# Side-chain replacements in a minibinder directed at LAMTOR3

The target was Ragulator complex protein LAMTOR3 from Heteroscleromorpha.

Target sequence: MDEGLQAVLKKHLHLVDGLRCISVSDRDGVQIVEVHTDHFPTGVIKPIFMGTFAIASEQASKLGVGKNTSIISYYSGYQVIQFNYLPFVLTFIADSKSNTGMLYSLEEDLRDPIGHLQAAVSVP

Starting minibinder sequence: NDFEDYERVIFYFEDADPDDEDEISAIEIEKIKSPGELEKLLKMLLKASKENGGKLTRKQAEKVLDEFNQ

Co-folded model of the target and the binder:
Amino acid sequence: MDEGLQAVLKKHLHLVDGLRCISVSDRDGVQIVEVHTDHFPTGVIKPIFMGTFAIASEQASKLGVGKNTSIISYYSGYQVIQFNYLPFVLTFIADSKSNTGMLYSLEEDLRDPIGHLQAAVSVP
Amino acid sequence: NDFEDYERVIFYFEDADPDDEDEISAIEIEKIKSPGELEKLLKMLLKASKENGGKLTRKQAEKVLDEFNQ
Repeated sequence: MDEGLQAVLKKHLHLVDGLRCISVSDRDGVQIVEVHTDHFPTGVIKPIFMGTFAIASEQASKLGVGKNTSIISYYSGYQVIQFNYLPFVLTFIADSKSNTGMLYSLEEDLRDPIGHLQAAVSVP
Repeated sequence: NDFEDYERVIFYFEDADPDDEDEISAIEIEKIKSPGELEKLLKMLLKASKENGGKLTRKQAEKVLDEFNQ
């Protein structure tokens, strides 16, 4: 029951080949918890990049086509998937060749733990 | 710099009504050169949405994306 979010994330880190980092941050990009594989360079995701998601997601949610739930960005060596759990952001960083569909399935397993975090901050 | 140039960005939206052919479930953008270009594209899409009463249509989105990718 009191496993803790970090322990949950660490358990999930190894379920998809090529997944290198799982991070939960606030809307300004300030890290709440992060787990990563050995030799993953710390600081790869800067708070400014995490804050860019919140702005982009809020703008996309104003388009009238529904709430933006995730944004995936492909780079030459990595893919970065960010999920809208505002006021939090869940971020996966994985090798560009990692299976994107499996990463989205992994996110489904994390919905309840992050949902509990969201509920905790909405209580006065 | 591996994290400054977006090669492809995809926005996903909550489940759309499967019976609505005009609903948008994802917006895919290719060859974005900078975060500033992403911001400009989002502003173009928002402008189109406002011109249609706050609801972006698939046809509007395709037109904006075609203009952006030229």

All structures and all changes in binding described here were computed, and none was measured.

## 1. Asparagine in place of Leu42

Asparagine in place of Leu42 reduced predicted binding relative to the starting design, which served as the first reference. From the binder's first helix, the leucine had rested against Ala56, Gln59 and Ala60 on a target helix, whereas asparagine only grazed Ala56 and Gln59. Alanine side chains offer an amide no hydrogen-bonding partner, so the loss probably came from putting a polar group on a surface suited to hydrocarbon. Leucine was retained.

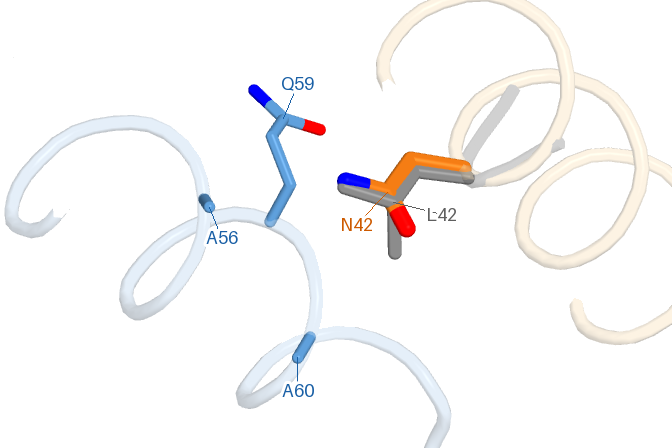
Asparagine (orange) in place of binder Leu42 (gray), with target residues Ala56, Gln59 and Ala60 in blue. In every panel, a dashed line is a polar contact in that particular model; the text follows the consensus of the predictions, so the two can differ.

## 2. Isoleucine in place of Arg8

With isoleucine in place of Arg8, predicted binding was unchanged. Either residue, lying in the binder's first strand, formed a main-chain hydrogen bond with target Tyr74 and lay against that tyrosine. Such bonding does not require a particular side chain, and the arginine's charge seemed to add little. The reference stayed as it was.

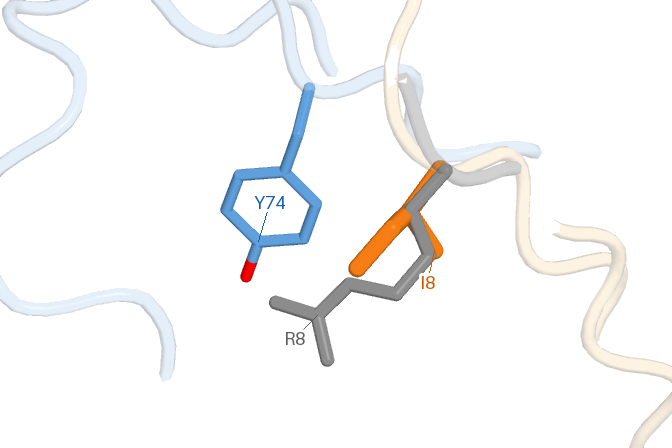
Isoleucine in place of binder Arg8, beside target Tyr74.

## 3. Asparagine in place of Leu56

The mutant with asparagine in place of Leu56 was a poorer predicted binder. This loop leucine had both packed against target Leu63 and shared a main-chain hydrogen bond with it. Asparagine bonded to the backbones of target Leu63 and Gly64 but gave up the packing. Binder Leu42 also lost contact with target Ala56, as did binder Leu46 with Leu63, while target Ile72 changed its binder partner from Ile10 to Tyr12.

The new polar contacts apparently could not compensate for a loosened hydrophobic cluster, and the replacement was discarded.

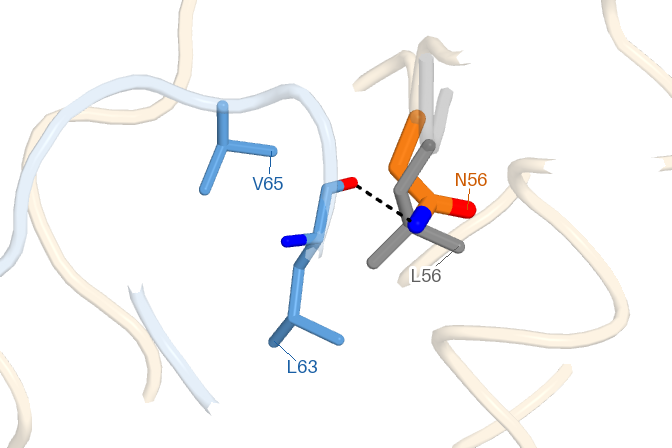
Asparagine in place of binder Leu56, with target Leu63 and Val65.

## 4. Methionine in place of Arg8

Methionine in place of Arg8 was computed to be neutral and was not carried forward. The main-chain bond and the packing with target Tyr74 both persisted. Since charged, branched and flexible nonpolar side chains had now behaved alike, this strand position appeared to contribute chiefly through its backbone.

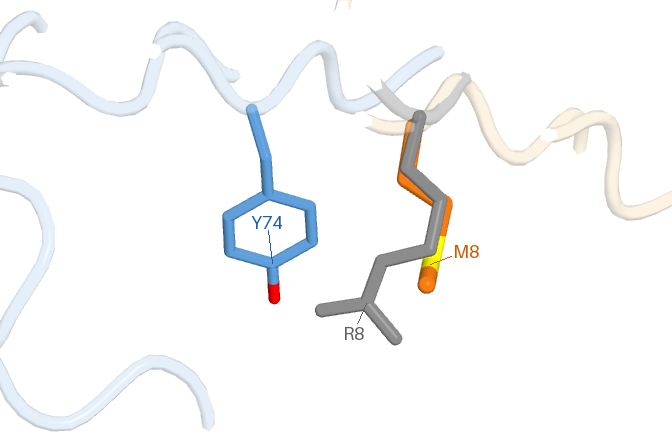
Methionine in place of binder Arg8, next to target Tyr74.

## 5. Leucine in place of Gln60

Leucine in place of Gln60 left the modelled interaction about as strong as before. Neither side chain, on the binder's second helix, kept a lasting contact with the target, so the added hydrophobic surface presumably had nothing to cover. Elsewhere, binder Leu56 reached target Val65, and target Ile72 again passed from binder Ile10 to Tyr12. The reference kept its glutamine.

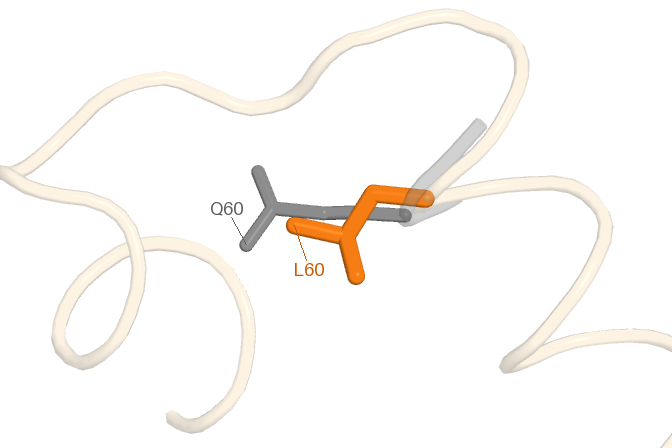
Leucine in place of binder Gln60, with no target residue near enough to be shown.

## 6. Leucine in place of Gly54

Predicted binding was essentially the same with leucine in place of Gly54. The glycine, in a binder loop, only brushed target Leu63 and Gly64, and the much larger leucine did no more. Target Ile72 once more exchanged binder Ile10 for Tyr12. Being near a hydrophobic target residue was evidently not enough to create packing, and the mutant was set aside.

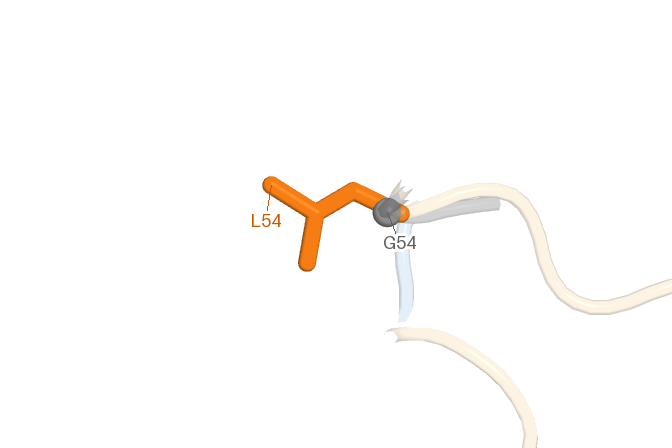
Leucine in place of binder Gly54, with no target residue within drawing distance.

## 7. Glutamate in place of Asp2

Glutamate in place of Asp2 gave neither a better nor a poorer predicted binder. In the binder's N-terminal loop, aspartate had skimmed target Tyr75 and Ser76. The longer glutamate also came near target Val44 and Tyr78, but all these contacts were marginal and the charge was the same, which may explain the indifference. The switch at target Ile72 recurred; following such scattered replacements, it looked more like variation between models than a specific effect. Asp2 was kept.

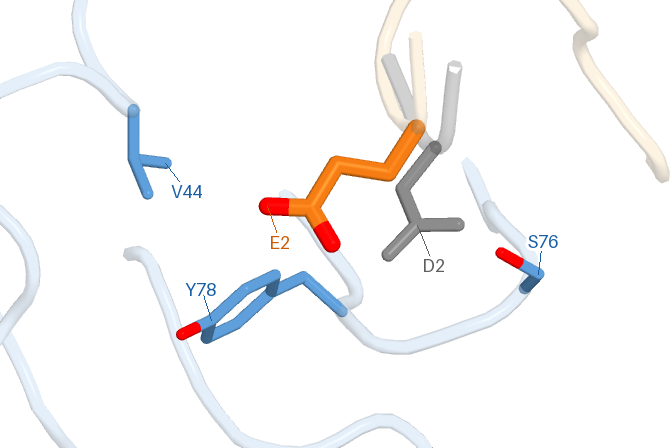
Glutamate in place of binder Asp2, with target Val44, Ser76 and Tyr78.

## 8. Valine in place of Tyr12

Valine in place of Tyr12 made no appreciable difference to predicted binding. The tyrosine's contact with target Tyr104 disappeared, as did that between binder Phe3 and target Phe49, but the backbone hydrogen bonds to target Asn68, Thr69 and Ser70 survived. Valine is well suited to a β-strand, and preserving the strand pairing probably mattered more than preserving the ring. The reference was not altered.

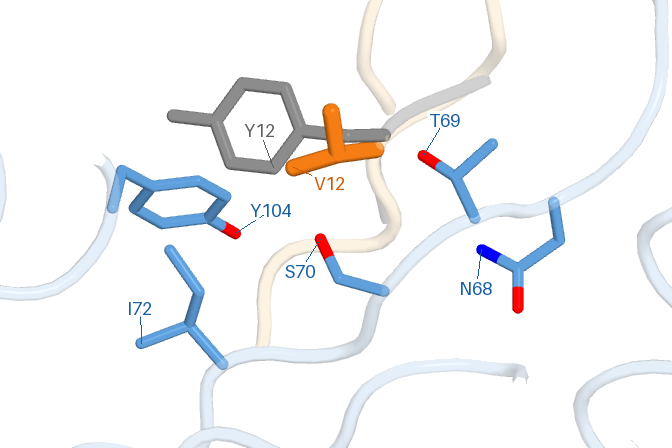
Valine in place of binder Tyr12, among target Asn68, Thr69, Ser70, Ile72 and Tyr104.

## 9. Threonine in place of Phe3

With threonine in place of Phe3, the modelled interaction became neither stronger nor weaker. The phenylalanine had extended from the N-terminal loop into a hydrophobic target patch formed by Val44, Phe49, Tyr75, Tyr78 and Val80, and threonine made no persistent contact at all. The contacts did not explain why so much packing could be lost without penalty, a warning that an extensive contact need not be an essential one. Phe3 remained in the reference.

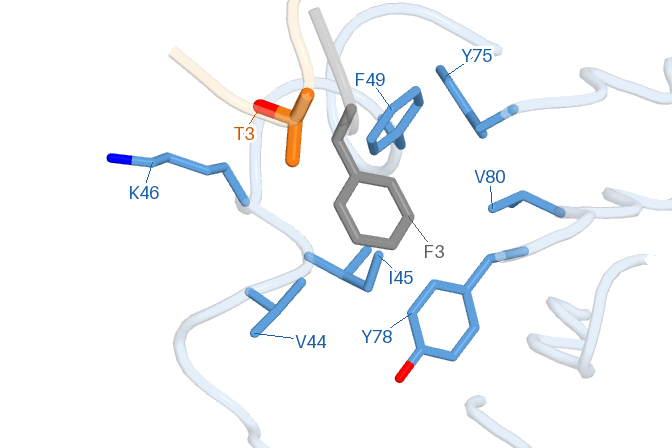
Threonine in place of binder Phe3, with target residues including Val44, Phe49, Tyr75, Tyr78 and Val80.

## 10. Isoleucine in place of Phe3

Isoleucine in place of Phe3 also left predicted binding unchanged, and it was not adopted. Of the patch that the phenyl ring had covered, isoleucine held on to target Tyr75 alone. Full, partial and absent packing had thus fared alike, suggesting that this end of the binder bore little of the load.

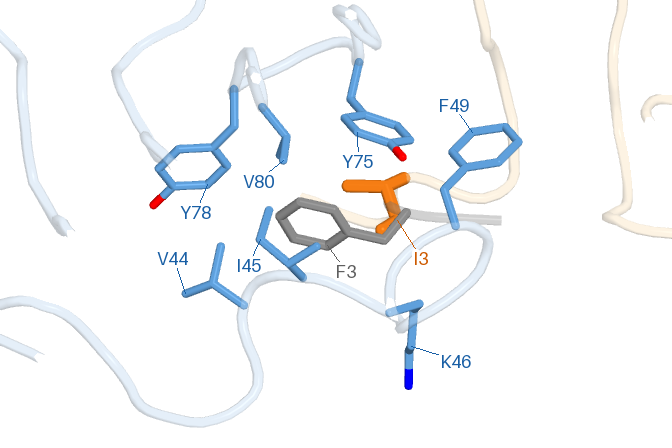
Isoleucine in place of binder Phe3, shown with target residues including Val44, Phe49, Tyr75 and Tyr78.

## 11. Glycine in place of Leu46

Glycine in place of Leu46 was computed to be neither favorable nor unfavorable. The leucine, in the first helix, had lain across target Gln59, Lys62 and Leu63, and glycine kept only a glancing contact with Leu63. The familiar switch at target Ile72 appeared as well.

Glycine removes the side chain and usually destabilizes helices, so this tolerance was not obvious from the contacts. Leu46 may have been more peripheral than Leu42, one turn away. The reference retained the leucine.

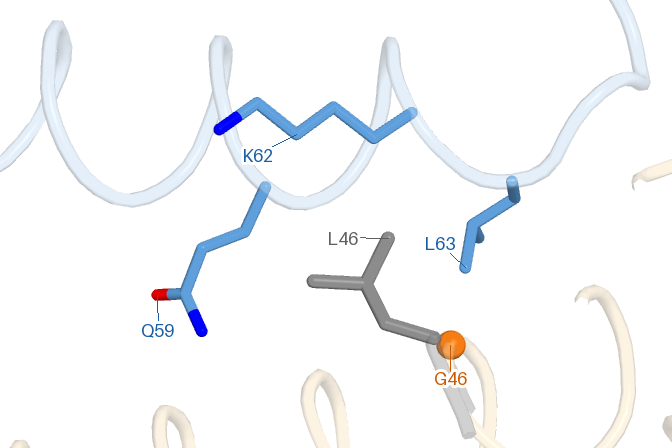
Glycine in place of binder Leu46, opposite target Gln59, Lys62 and Leu63.

## 12. Tyrosine in place of Asp2

The mutant carrying tyrosine in place of Asp2 was about as good a predicted binder as the reference. Unlike the loosely placed aspartate, the new ring settled against target Tyr78. Binder Tyr6 meanwhile lost its contact with target Ser73, and target Ile72 moved from binder Ile10 to Tyr12. The gain and loss may have offset each other, or packing by this terminal loop may simply have counted for little. The replacement was not kept.

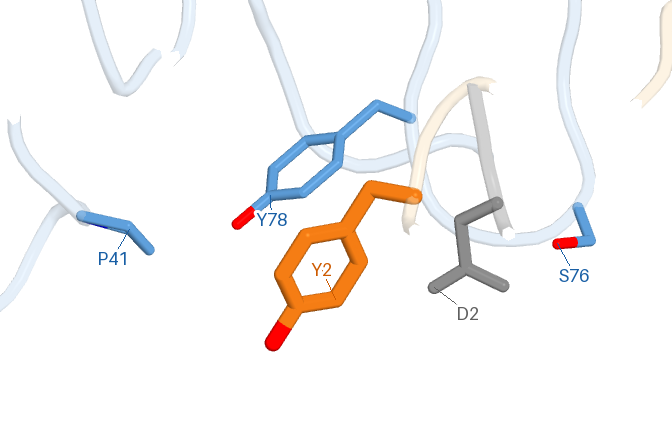
Tyrosine in place of binder Asp2, with target Pro41, Ser76 and Tyr78.

## 13. Leucine in place of Glu39

Leucine in place of Glu39 improved predicted binding. The glutamate, in the binder's first helix, had made no stable contact with the target, whereas leucine packed against Ile55 and Ala56 of the target helix. In the strand, binder Ile10 shifted from target Ile72 to Tyr74, and binder Tyr12 took up Ile72.

Position 39 lay one helical turn from Leu42, so the likeliest explanation was that leucine extended the binder's hydrophobic face over a nonpolar surface that a carboxylate was ill suited to cover. This mutant became the reference.

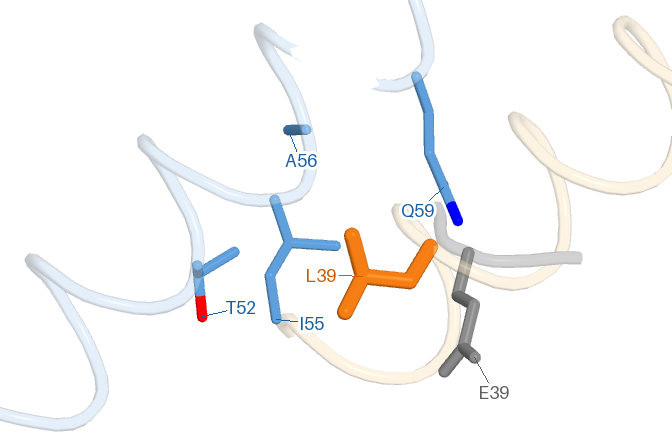
Leucine in place of binder Glu39, with target Thr52, Ile55, Ala56 and Gln59.

## 14. Isoleucine in place of Phe11

Isoleucine in place of Phe11 left predicted binding level with that of the Leu39 reference. The phenylalanine had reached from the binder strand to both the target helix, at Ala56 and Ala60, and the target strand, at Ile71. Isoleucine kept only the Ile71 contact. Binder Asp2, Val9 and Ile10 gained packing with target Tyr78, Ser73 and Ile72, respectively, while binder Tyr6 lost Ser73. A hydrophobic, strand-favoring residue, together with these adjustments, may have made up for the shorter reach. Phe11 was retained.

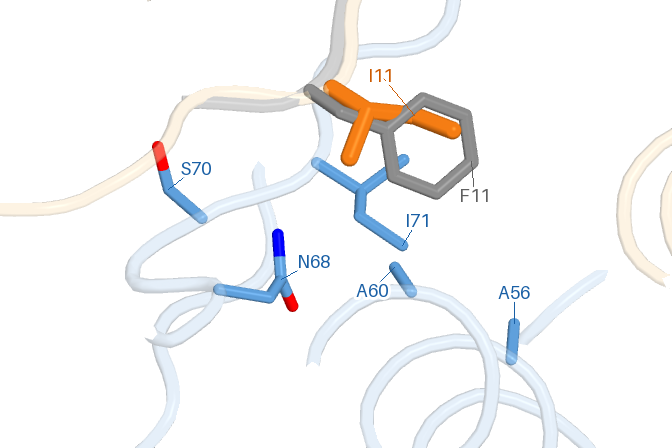
Isoleucine in place of binder Phe11, with target Ala56, Ala60, Asn68, Ser70 and Ile71.

## 15. Asparagine in place of Asp19

Asparagine in place of Asp19 had no evident effect on the modelled interaction. This binder loop position did not engage the target as either the acid or the amide. Removing a negative charge away from the interface seemed to offer nothing, and the reference stood.

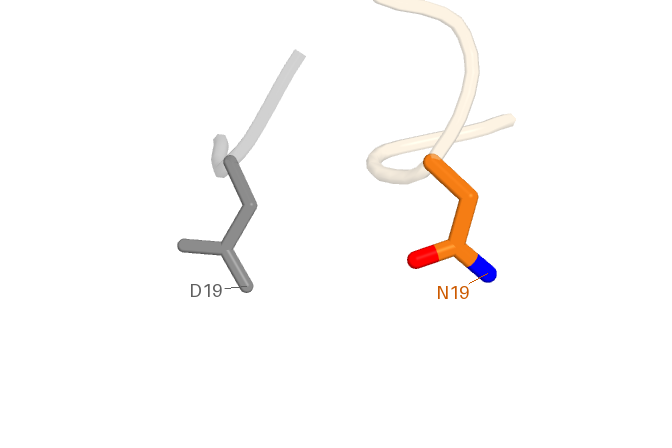
Asparagine in place of binder Asp19, with the earlier binder superimposed on the new pose and no target residue close enough to draw.

## 16. Lysine in place of Asp5

Lysine in place of Asp5 was computed to be favorable. Like the aspartate before it, the lysine in the N-terminal loop only grazed target Tyr74 and Tyr75, and the contact gained was elsewhere, between binder Glu7 and target Tyr74.

The contacts therefore explained little of the improvement. Reversing a charge in this strongly acidic stretch of the binder may have eased internal repulsion and steadied the start of the strand, but no salt bridge to the target appeared. This mutant, carrying both Lys5 and Leu39, became the reference.

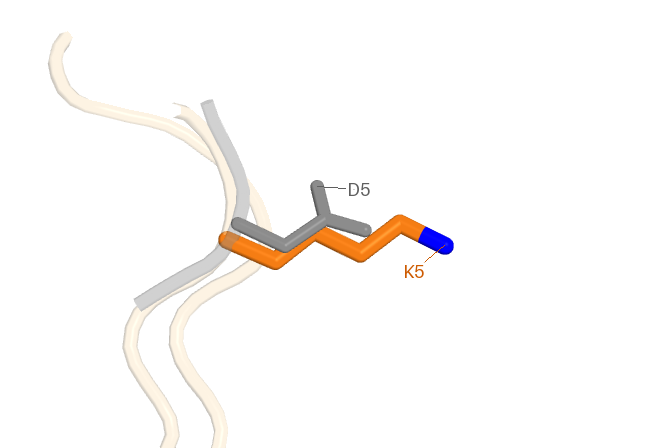
Lysine in place of binder Asp5, with no target residue near enough to appear.

## 17. Threonine in place of Glu23

With threonine in place of Glu23, predicted binding was unchanged from the new reference. Although its binder neighbor Ile24 rested on target Val65, this loop position formed no sustained contact with either side chain, which probably accounted for its tolerance. The replacement was not carried forward.

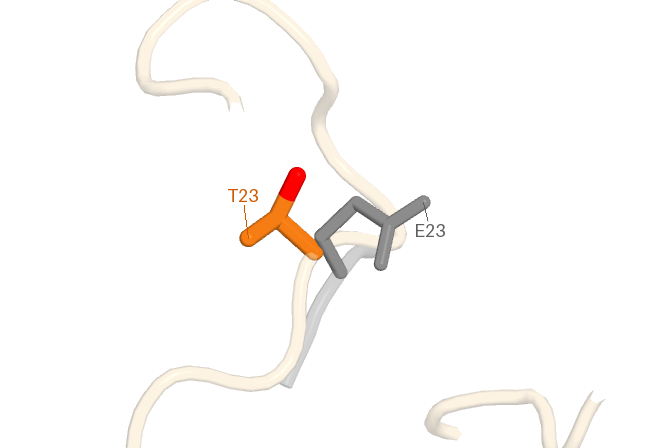
Threonine in place of binder Glu23, with no target residue close enough to be included.

## The final design and the preferences of the target

The best design was mutant 16, with lysine in place of Asp5 and leucine in place of Glu39. It was a far better predicted binder than the starting design, and its interface was modelled with confidence.

Final sequence: NDFEKYERVIFYFEDADPDDEDEISAIEIEKIKSPGELLKLLKMLLKASKENGGKLTRKQAEKVLDEFNQ

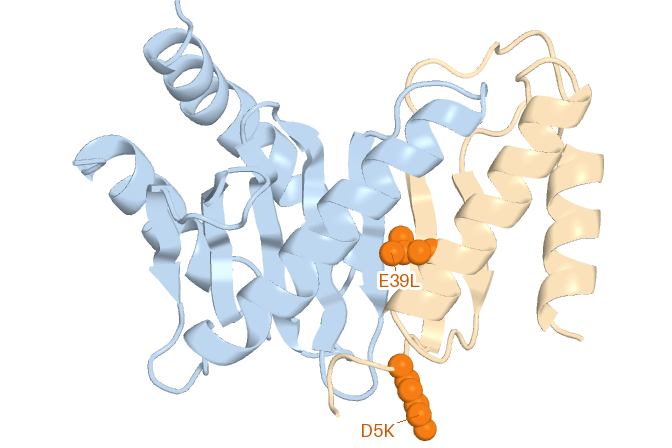
The whole final complex, with the target in pale blue, the binder in pale orange and the side chains of Lys5 and Leu39 as orange spheres.

The predictions favored a binder that paired a strand with the target's own and covered the adjacent target helix with hydrophobic side chains. Binder residues from Glu7 to Glu14 made backbone hydrogen bonds along target Lys67 to Tyr74. Strand-compatible nonpolar side chains were tolerated at binder positions 8, 11 and 12, though none brought a gain. Just ahead of the strand, lysine was preferred to aspartate at position 5, for uncertain reasons.

Extra bulk at binder positions 2, 54 and 60 brought no predicted benefit, nor did removing the charge at 19 or 23, and the side chains of Phe3 and Leu46 were individually dispensable. The clearest preference was for leucine at binder position 39, against target Ile55 and Ala56; at 42, against target Ala56 and Gln59; and at 56, against target Leu63, which binder Leu45 and Ser49 also contacted. At positions 39, 42 and 56 the predictions favored aliphatic packing and the avoidance of charged or polar side chains, even one that offered new hydrogen bonds.